# Recognition of an ArsR Family Regulator by an Antibody Fv

The target was a bacterial transcriptional regulator of the ArsR family, possibly a single domain of the protein. Its binding site was largely helical, combining acidic side chains with a hydrophobic patch and several basic residues.

Target sequence: MQTRLEARARIIKALAHPTRLFMVEELSQKERCVSELTEMIGSDVSTVSKHLSVLKNAGIVQDQKKGSQVYYILRMPCIRNFLVTFKSVYMV

Starting Fv: VH: EVQLVESGGGLVQPGGSLRLSCAASGYTFSTGEINWVRQAPGKGLEWMGWIRTLSFRTIYADSVKGRFTFSLDTSKSTAYLQMNSLRAEDTAVYYCARRGGFKGLLYWGQGTLVTVSS VL: DIQMTQSPSSLSASVGDRVTITCKASQNINSYLAWYQQKPGKAPKALIYSASSLQSGVPYRFSGSGSGTDFTLTISSLQPEDFATYYCQQSYNDVYTFGQGTKVEIK

In silico complex, binder last:
């Protein structure tokens, strides 16, 4: 079974991409479907879906089917506080 | 290279209508967000709203809601701004701008002037 | 509604001066803040995104800082081409708002 350190590392690895950090910030505000995130990111749908899978597999987001669309929500709202604690990464 | 070209500006009387166009090229039109921004002479920038090119969802600023409508013709890679019941205070340069992901409004057209005067 | 207030409305400065422009949001916008430069007769040009990240091709004398409600654009050594009007813009929660602008003029 995974150790607590291994579990934490998997969450951190899932956040180690600027697009995925943006997705987490957006999903902390409200649920969004793949089409919305695609329009906001400006990448193709398959690239956006792959990023969402990385976040979902790490337990950071979950999908939820609403009618004909799949929406994503943040399962770990405390992730936003973690990113805030990490503060201005570009400190000079 | 990404290009946006506004057209359709001109002189119109109060109460009139005008349709502006924003022709886009150099990228896949269907995966974006087109913003409309205006600037009255000698004044600051005013965000008017956006239309999203995949979902066709729209948001309008309160100042234009009800009078202005955004639309798309995806076959022509063009966004439209329909302005109705024009007033003198709508006199401005009108820009369209495309969102560059999380990098803000990266791509701007040159602007088109709308003058509302008797 | 999120209101964006820039200070000062205008300033006069000389080439080589350090210039600081501030922008305050009426509520927390995290780091959803961009800075734009506009010269007369031209469309705005993006300078900074996410409060502190420089756009490609923007000189390093430009820097941004802040998060939450208080943000700053700094020009470390003003150059002749930097005389322009600067705008902040929030993009939090699907509604975008520009500050009223700060005009930087030759002293």
């Amino acid at each position: 079974m995974q150790t607590r350190l291994e579990a934490r590392a998997r969450i951190i690895k899932a956040l180690a991409h600027p697009t995925r950090l943006f997705m987490v910030e957006e999903l902390s505000q409200k649920e969004r479907c793949v089409s919305e995130l695609t329009e906001m990111i400006g990448s193709d749908v398959s690239t956006v879906s792959k990023h969402l899978s990385v976040l979902k597999n790490a337990g950071i987001v979950q999908d939820q089917k609403k009618g004909s669309q799949v929406y994503y929500i943040l399962r770990m709202p405390c992730i936003r506080n973690f990113l805030v604690t990490f503060k201005s990464v570009y400190m000079v | 290279e990404v290009q946006l070209v506004e057209s359709g500006g001109g002189l119109v009387q109060p109460g009139g209508s005008l349709r502006l166009s924003c022709a886009a090229s150099g990228y896949t039109f269907s995966t974006g967000e087109i913003n409309w921004v205006r600037q009255a002479p000698g004044k600051g920038l005013e965000w008017m709203g956006w239309i999203r090119t995949l979902s066709f969802r729209t948001i309008y600023a309160d100042s234009v809601k009800g009078r202005f409508t955004f639309s798309l013709d995806t076959s022509k890679s063009t966004a439209y701004l329909q302005m109705n019941s024009l007033r003198a205070e709508d006199t401005a340069v009108y820009y369209c701008a495309r969102r560059g992901g999380f990098k803000g409004l990266l791509y701007w057209g040159q602007g088109t002037l709308v003058t509302v005067s008797s | 509604d999120i209101q964006m207030t820039q200070s000062p409305s205008s300033l006069s400065a000389s080439v080589g001066d350090r210039v600081t422009i501030t922008c305050k949001a009426s509520q927390n916008i995290n780091s959803y803040l961009a800075w734009y430069q506009q010269k007369p007769g031209k469309a705005p040009k993006a300078l900074i995104y996410s409060a502190s990240s420089l756009q490609s091709g923007v000189p390093y004398r430009f820097s941004g800082s802040g998060s939450g409600t208080d943000f700053t654009l700094t020009i470390s050594s003003l150059q002749p081409e930097d005389f322009a009007t600067y705008y902040c813009q929030q993009s939090y929660n699907d509604v975008y708002t520009f500050g009223q602008g700060t005009k930087v003029e030759i002293k």

All structures and outcomes here are a structural model's predictions, plausible but untested by experiment. Numbering is sequential along each chain. Each design was compared with the parent sequence, the best so far, and its substitutions were kept only if it ranked better.

## 1. Heavy-chain R52I, R57L and R99E

Heavy-chain Arg52 packed against target Glu39 and Met40, Arg57 formed a salt bridge with target Glu36, and Arg99 rested on Met40. Replacing all three ranked far worse, and no reliable pose emerged. Removing positive charge while adding a carboxylate probably suited this acidic helix poorly.

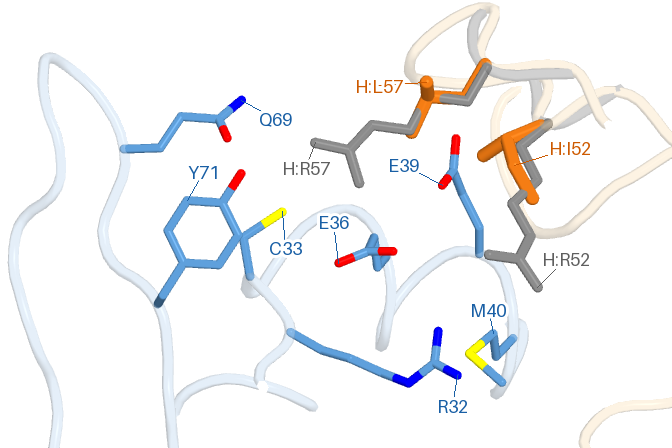
Heavy-chain R52I and R57L overlaid on the parent pose near target Glu36, Glu39 and Met40, with old side chains gray, new ones orange and target residues blue. These views use one predicted model apiece and draw its polar contacts as dashes; only those that persist from model to model count as bonds in the text.

## 2. Heavy-chain E33N and G101Y, light-chain D94W

Heavy-chain Glu33 grazed target Glu39, and Gly101 grazed target Met40 and Ile41. Light-chain Asp94 formed salt bridges with target Lys30 and Arg32. The combination was computed to be strongly unfavorable, leaving the binding mode uncertain. Lost charge pairing or crowding by the new rings could have been responsible.

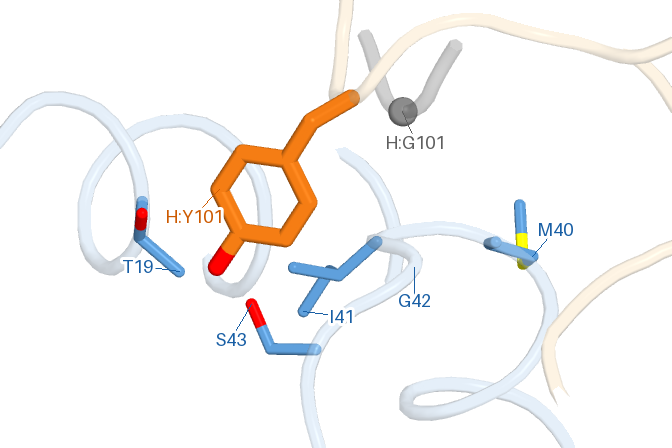
Heavy-chain G101Y overlaid on the parent pose near target Met40 and Ile41.

## 3. Heavy-chain L105I, light-chain S31T and Y32R

Heavy-chain Leu105 and light-chain Ser31 had no steady target contacts. Light-chain Tyr32 packed against target Glu25 and Glu26 and hydrogen-bonded to Glu26 and Gln29.

This design ranked better and became the parent sequence. Light-chain Arg32 formed salt bridges with both glutamates and a hydrogen bond to the Glu25 backbone, while Thr31 packed against target Lys87. Heavy-chain Ile105 stayed clear of the target. Charge complementarity was a likely contributor, although no substitution was tested alone.

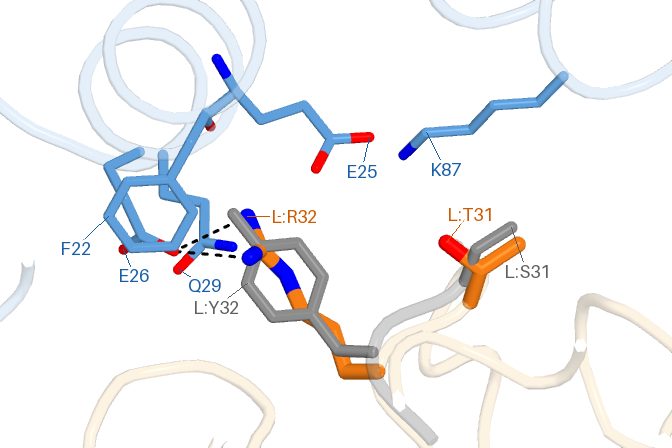
Light-chain Y32R and S31T with target Glu25, Glu26, Gln29 and Lys87.

## 4. Heavy-chain T31I and F102P, light-chain Y92F

Heavy-chain Thr31 lay against target Thr38, and Phe102 against target Pro18 and Phe22. Light-chain Tyr92 brushed target Gln29. The result ranked far worse, without a dependable pose. Proline may have distorted CDR-H3 while removing the ring that covered the hydrophobic patch.

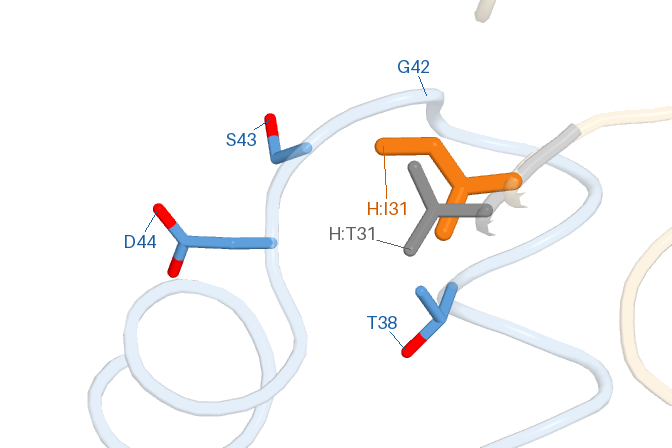
Heavy-chain T31I near target Thr38 and Gly42.

## 5. Heavy-chain L54P and S55L, light-chain Y92G

Heavy-chain Leu54 packed against target Ser35, Thr38 and Glu39. Its backbone hydrogen-bonded to Glu39, as did the backbone and side chain of heavy-chain Ser55. Light-chain Tyr92 lightly touched target Gln29. These substitutions were computed to be highly unfavorable, and the complex could not be confidently modelled. Proline lacks an amide hydrogen and leucine a hydroxyl, so the cradle around Glu39 was probably disrupted.

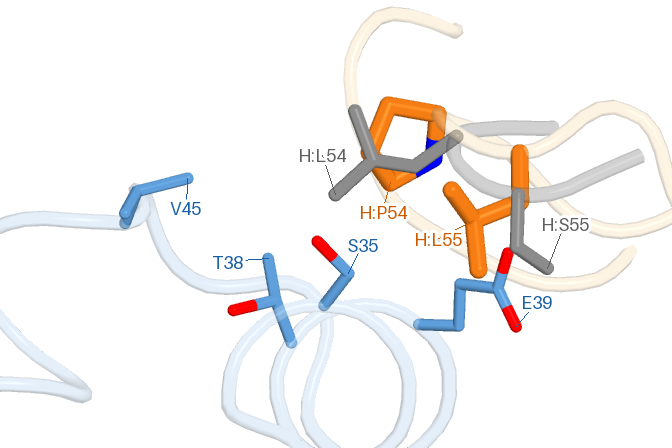
Heavy-chain L54P and S55L beside target Ser35, Thr38 and Glu39.

## 6. Heavy-chain G104P, light-chain N30D and L54W

Light-chain Asn30 skimmed target Lys87, whereas heavy-chain Gly104 and light-chain Leu54 had no stable target contacts. The set was computed to be favorable and was carried forward as the parent sequence.

Light-chain Asp30 packed against target Arg80 and formed a salt bridge with it. The pose shifted: heavy-chain Arg52 gained a salt bridge to target Glu36, Gly32 a backbone hydrogen bond to target Glu39, and Thr31 moved from target Thr38 to Gly42. Heavy-chain Leu54 left target Ser35 and Thr38. The new charge pairs plausibly helped. The proline and tryptophan made no steady target contact, but may have shaped their loops.

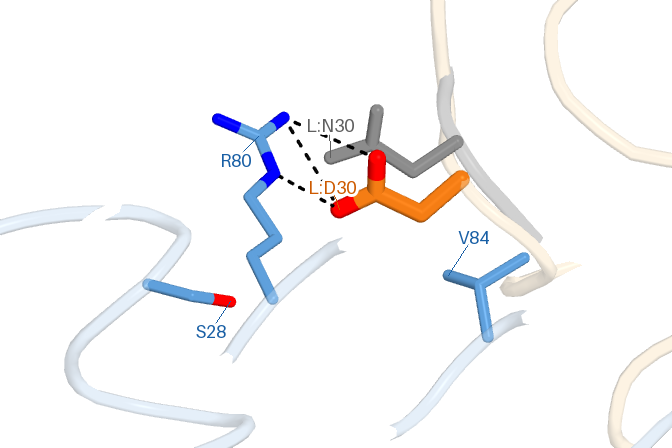
Light-chain N30D near target Arg80 and Val84, with the earlier binder overlaid on the new pose.

## 7. Heavy-chain R52H and R99G, light-chain D94G

Heavy-chain Arg52 now paired with target Glu36 and Glu39, and Arg99 hydrogen-bonded to the target's Met40 backbone. Light-chain Asp94 still paired with target Lys30 and Arg32. The design ranked far worse and yielded no credible pose. Glycine and a mostly neutral histidine probably could not replace these charged anchors.

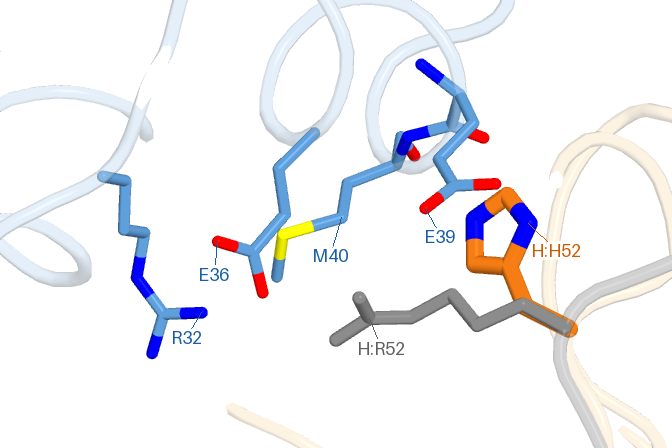
Heavy-chain R52H overlaid on the parent pose near target Glu36, Glu39 and Met40.

## 8. Heavy-chain G32N, R99F and F102V

Heavy-chain Gly32 and Arg99 hydrogen-bonded to the backbones of target Glu39 and Met40, respectively, while Phe102 covered target Pro18, Thr19, Phe22 and Ile41. The outcome was computed to be markedly unfavorable.

Val102 kept the same neighbors, but Asn32 only grazed Glu39 and Phe99 disengaged. The pose moved, breaking the salt bridges from heavy-chain Arg52 to Glu39 and from light-chain Asp30 to target Arg80. Retained packing apparently could not offset the polar losses.

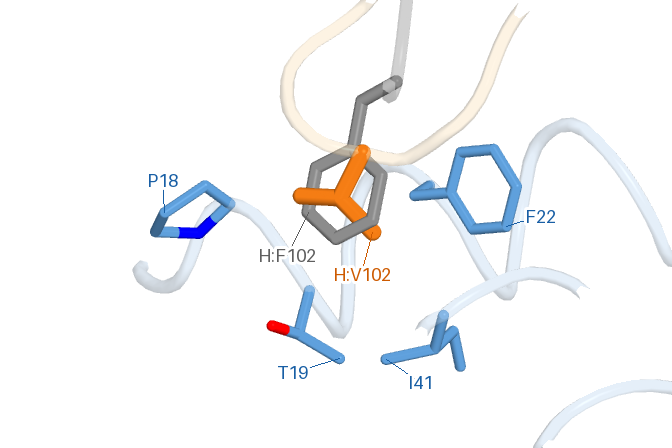
Heavy-chain F102V against target Pro18, Thr19, Phe22 and Ile41.

## 9. Heavy-chain G32Y, light-chain W54Y and D94S

Heavy-chain Gly32 bonded to the target's Glu39 backbone, light-chain Trp54 lacked steady contacts, and light-chain Asp94 bridged target Lys30 and Arg32. This variant ranked far worse, with its placement unresolved. Tyrosine may have obstructed the close backbone approach, and serine offered no charge for the basic loop.

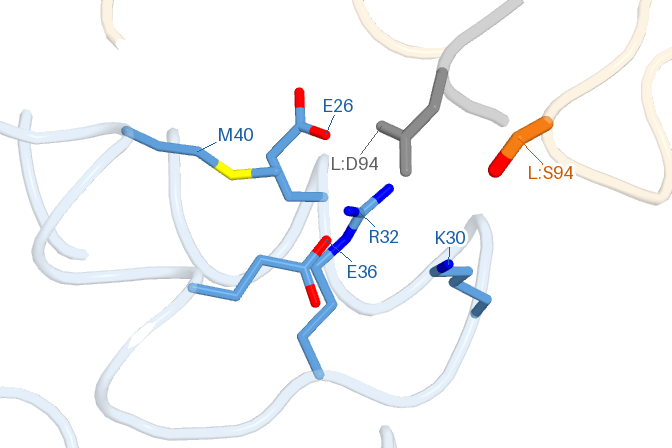
Light-chain D94S near target Lys30 and Arg32.

## 10. Heavy-chain L54Y, light-chain Y92M and D94F

Heavy-chain Leu54 rested on target Glu39. Light-chain Tyr92 packed against target Gln29 and hydrogen-bonded to Arg80, while Asp94 engaged the target's basic loop. Together the changes were computed to be strongly unfavorable, and no trustworthy pose resulted. Hydrophobic replacements in CDR-L3 probably left the target's basic groups without partners.

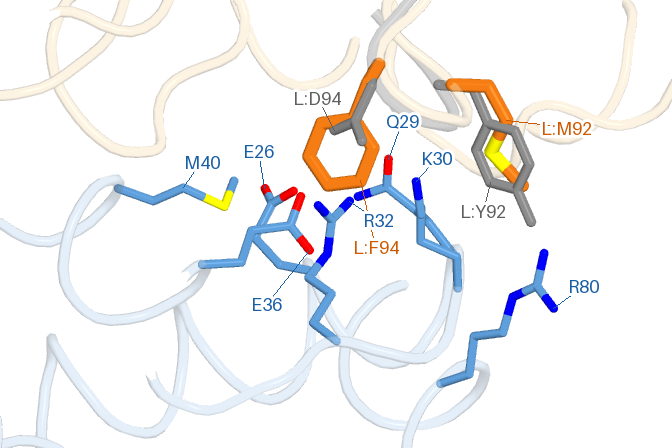
Light-chain D94F and Y92M overlaid on the parent pose near target Gln29, Lys30, Arg32 and Arg80.

## 11. Heavy-chain R57S, light-chain N28R and S50Y

All three original contacts were marginal: heavy-chain Arg57 with target Glu36 and Glu39, light-chain Asn28 with target Arg80, and light-chain Ser50 with target Lys87. The design ranked far worse.

Of the replacements, only Tyr50 reached the target, grazing Phe22. Heavy-chain Arg52 lost its Glu39 salt bridge and Arg99 its bond to the target's Met40 backbone, suggesting that peripheral changes could unsettle the center.

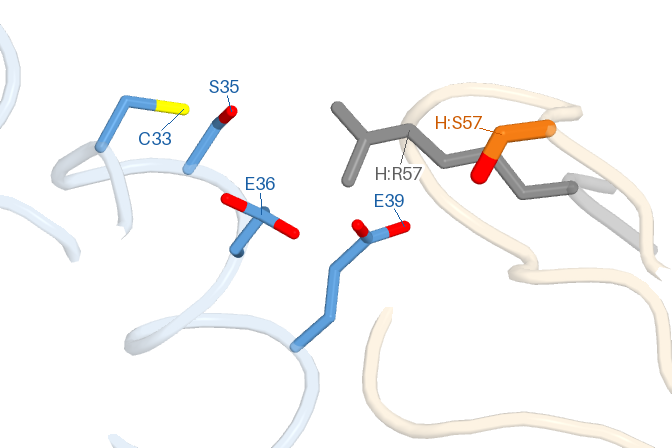
Heavy-chain R57S near target Glu36 and Glu39.

## 12. Heavy-chain G101N and F102W, light-chain N93Q

Heavy-chain Gly101 made no lasting contact, Phe102 covered the hydrophobic patch, and the backbone of light-chain Asn93 bonded to target Gln29. These substitutions were computed to be highly unfavorable.

Gln93 added contacts with Gln29, but Trp102 kept only target Thr19 and Phe22, Asn101 merely brushed the patch, and heavy-chain Arg99 lost its bond to target Met40. The bulkier CDR-H3 probably seated less well.

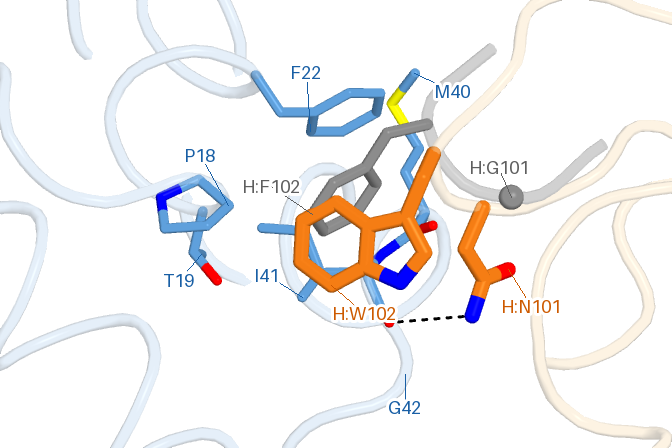
Heavy-chain F102W and G101N near target Pro18, Thr19, Phe22 and Ile41.

## 13. Heavy-chain R57K, light-chain W54F and S91Y

Heavy-chain Arg57 skirted target Glu36 and Glu39, light-chain Ser91 grazed target Gln29, and light-chain Trp54 had no steady partner. The variant ranked far worse.

Lys57 formed a salt bridge with Glu36 but approached the like-charged target Lys30, and neither new ring engaged the target. In the shifted pose, heavy-chain Arg52 lost its Glu39 salt bridge, Arg99 its bond to target Met40, and Phe102 its packing against target Ile41. These losses likely outweighed the gain.

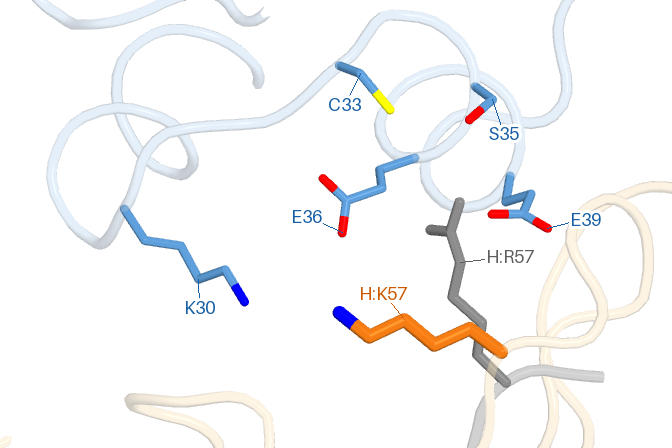
Heavy-chain R57K near target Lys30, Glu36 and Glu39.

## 14. Heavy-chain R52P and R57M, light-chain R32S

Heavy-chain Arg52 paired with target Glu36 and Glu39, which Arg57 only brushed, while light-chain Arg32 paired with target Glu25 and Glu26. Removing these arginines was computed to be severely unfavorable, with no convincing pose. Both acidic clusters had presumably lost their countercharges.

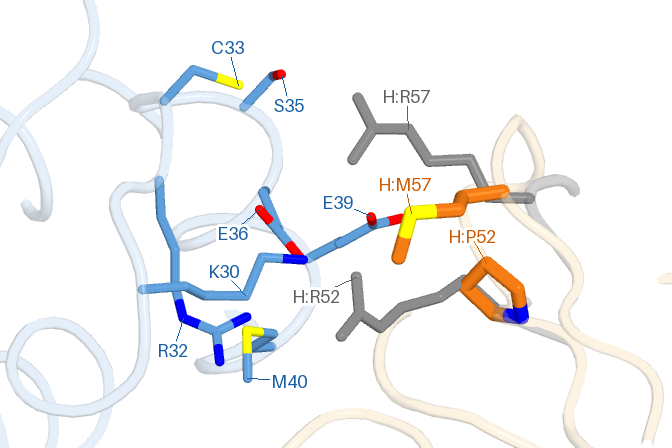
Heavy-chain R52P and R57M overlaid on the parent pose near target Glu36 and Glu39.

## 15. Light-chain S50Q, S52Q and Y92W

Light-chain Ser50 and Ser52 lay at the edge of target Lys87, and Tyr92 engaged target Gln29 and Arg80. This design ranked worse.

Gln50 made no steady contact, Gln52 skimmed target Tyr90 and Met91, and Trp92 grazed Gln29 without bonding to Arg80. The pose shifted, and heavy-chain Gly32 and Arg52 lost their bonds to target Glu39. The missing tyrosine hydroxyl may have contributed.

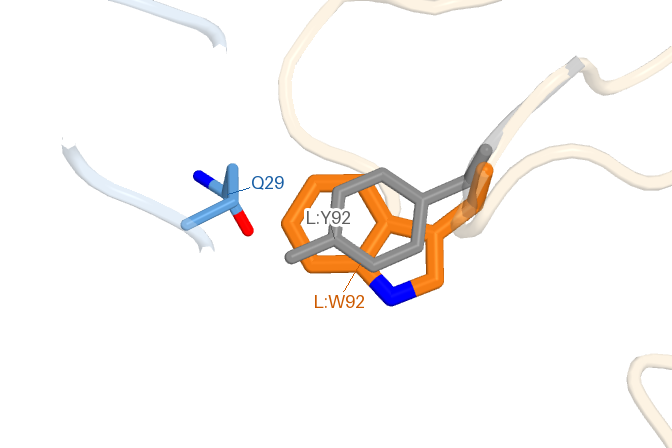
Light-chain Y92W beside target Gln29, with the earlier binder overlaid on the new pose.

## 16. Heavy-chain T31Y and R99F, light-chain N28A

Heavy-chain Thr31 packed against target Gly42, Arg99 bonded to the target's Met40 backbone, and light-chain Asn28 brushed target Arg80. The combination ranked far worse and had no well-defined pose. Phenylalanine could not donate the hydrogen bond, and tyrosine may have been too large beside Gly42.

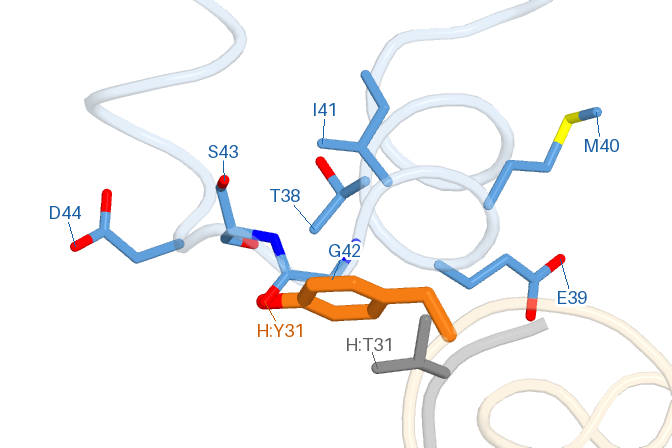
Heavy-chain T31Y overlaid on the parent pose near target Thr38 and Gly42.

## 17. Heavy-chain S55T, light-chain D30S and W54L

Heavy-chain Ser55 hydrogen-bonded to target Glu39, light-chain Asp30 paired with target Arg80, and light-chain Trp54 lacked a steady contact. The changes were computed to be strongly unfavorable.

Thr55 kept a side-chain bond to Glu39 but lost the backbone one, Ser30 only grazed target Val84, and Leu54 remained unengaged. Losing the Arg80 salt bridge was a plausible cause, though not an isolated one.

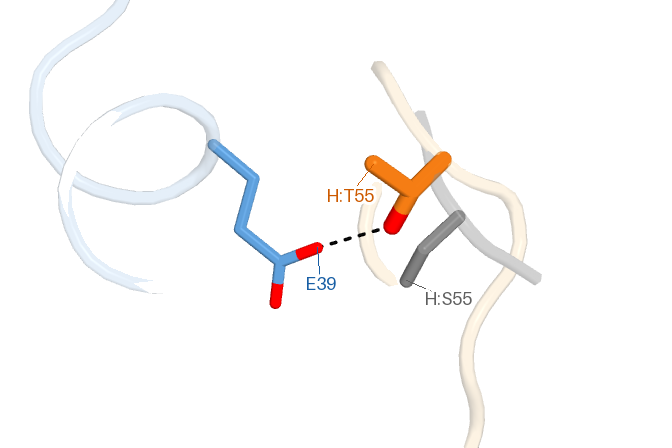
Heavy-chain S55T beside target Glu39.

## 18. Heavy-chain T31S, light-chain T31G and Y92F

Heavy-chain Thr31 packed against target Gly42 and light-chain Thr31 against target Val84, while light-chain Tyr92 engaged target Gln29 and Arg80. The trimmed design ranked worse.

Ser31 made only glancing contacts, Gly31 no steady ones, and Phe92 lost the Arg80 hydrogen bond. Salt bridges from heavy-chain Arg52 to target Glu39 and from light-chain Arg32 to target Glu25 also disappeared. The deleted groups may have helped position these arginines.

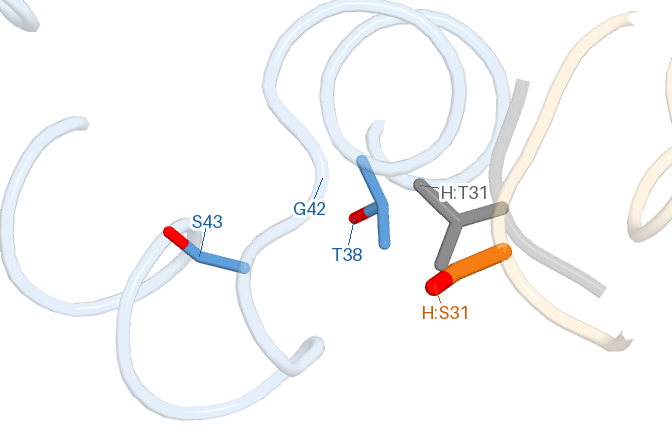
Heavy-chain T31S near target Thr38, Gly42 and Ser43, with the earlier binder overlaid on the new pose.

## What the target favored

Design 6 was the best overall, carrying heavy-chain G104P and L105I with light-chain N30D, S31T, Y32R and L54W. It ranked far better than the starting Fv, and its interface was predicted with moderate confidence.

Final Fv: VH: EVQLVESGGGLVQPGGSLRLSCAASGYTFSTGEINWVRQAPGKGLEWMGWIRTLSFRTIYADSVKGRFTFSLDTSKSTAYLQMNSLRAEDTAVYYCARRGGFKPILYWGQGTLVTVSS VL: DIQMTQSPSSLSASVGDRVTITCKASQNIDTRLAWYQQKPGKAPKALIYSASSWQSGVPYRFSGSGSGTDFTLTISSLQPEDFATYYCQQSYNDVYTFGQGTKVEIK

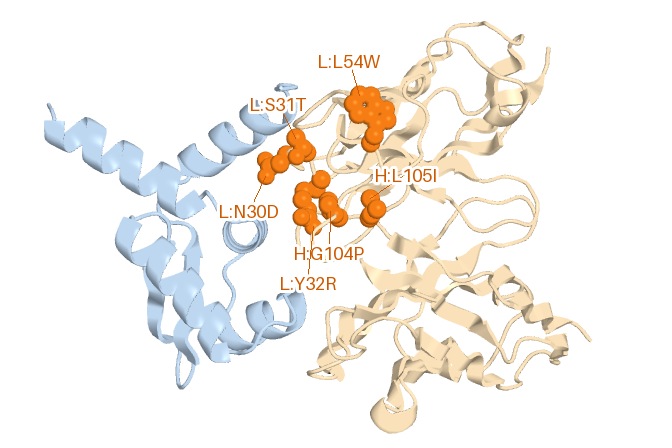
The final complex, with the target pale blue, the binder pale orange and substituted side chains as orange spheres.

Because substitutions always came in groups, individual preferences remained inferences. Above all, the predictions favored matched charges: heavy-chain Arg52 for target Glu36 and Glu39, light-chain Arg32 for target Glu25 and Glu26, light-chain Asp30 for target Arg80, and light-chain Asp94 for target Lys30 and Arg32.

They also favored close hydrogen bonding, with heavy-chain Gly32 and Ser55 at target Glu39, heavy-chain Arg99 at the target's Met40 backbone, and light-chain Tyr92 and Asn93 at target Arg80 and Gln29, respectively. Heavy-chain Phe102 suited the target's hydrophobic patch around Phe22, heavy-chain Leu54 packed against Glu39, and a threonine at position 31 of each chain supplied compact packing.

The predictions disfavored neutralizing the charged anchors, adding bulk at heavy-chain positions 31, 32 and 101, and gaining peripheral contacts at the expense of the network around target Glu39 and Met40.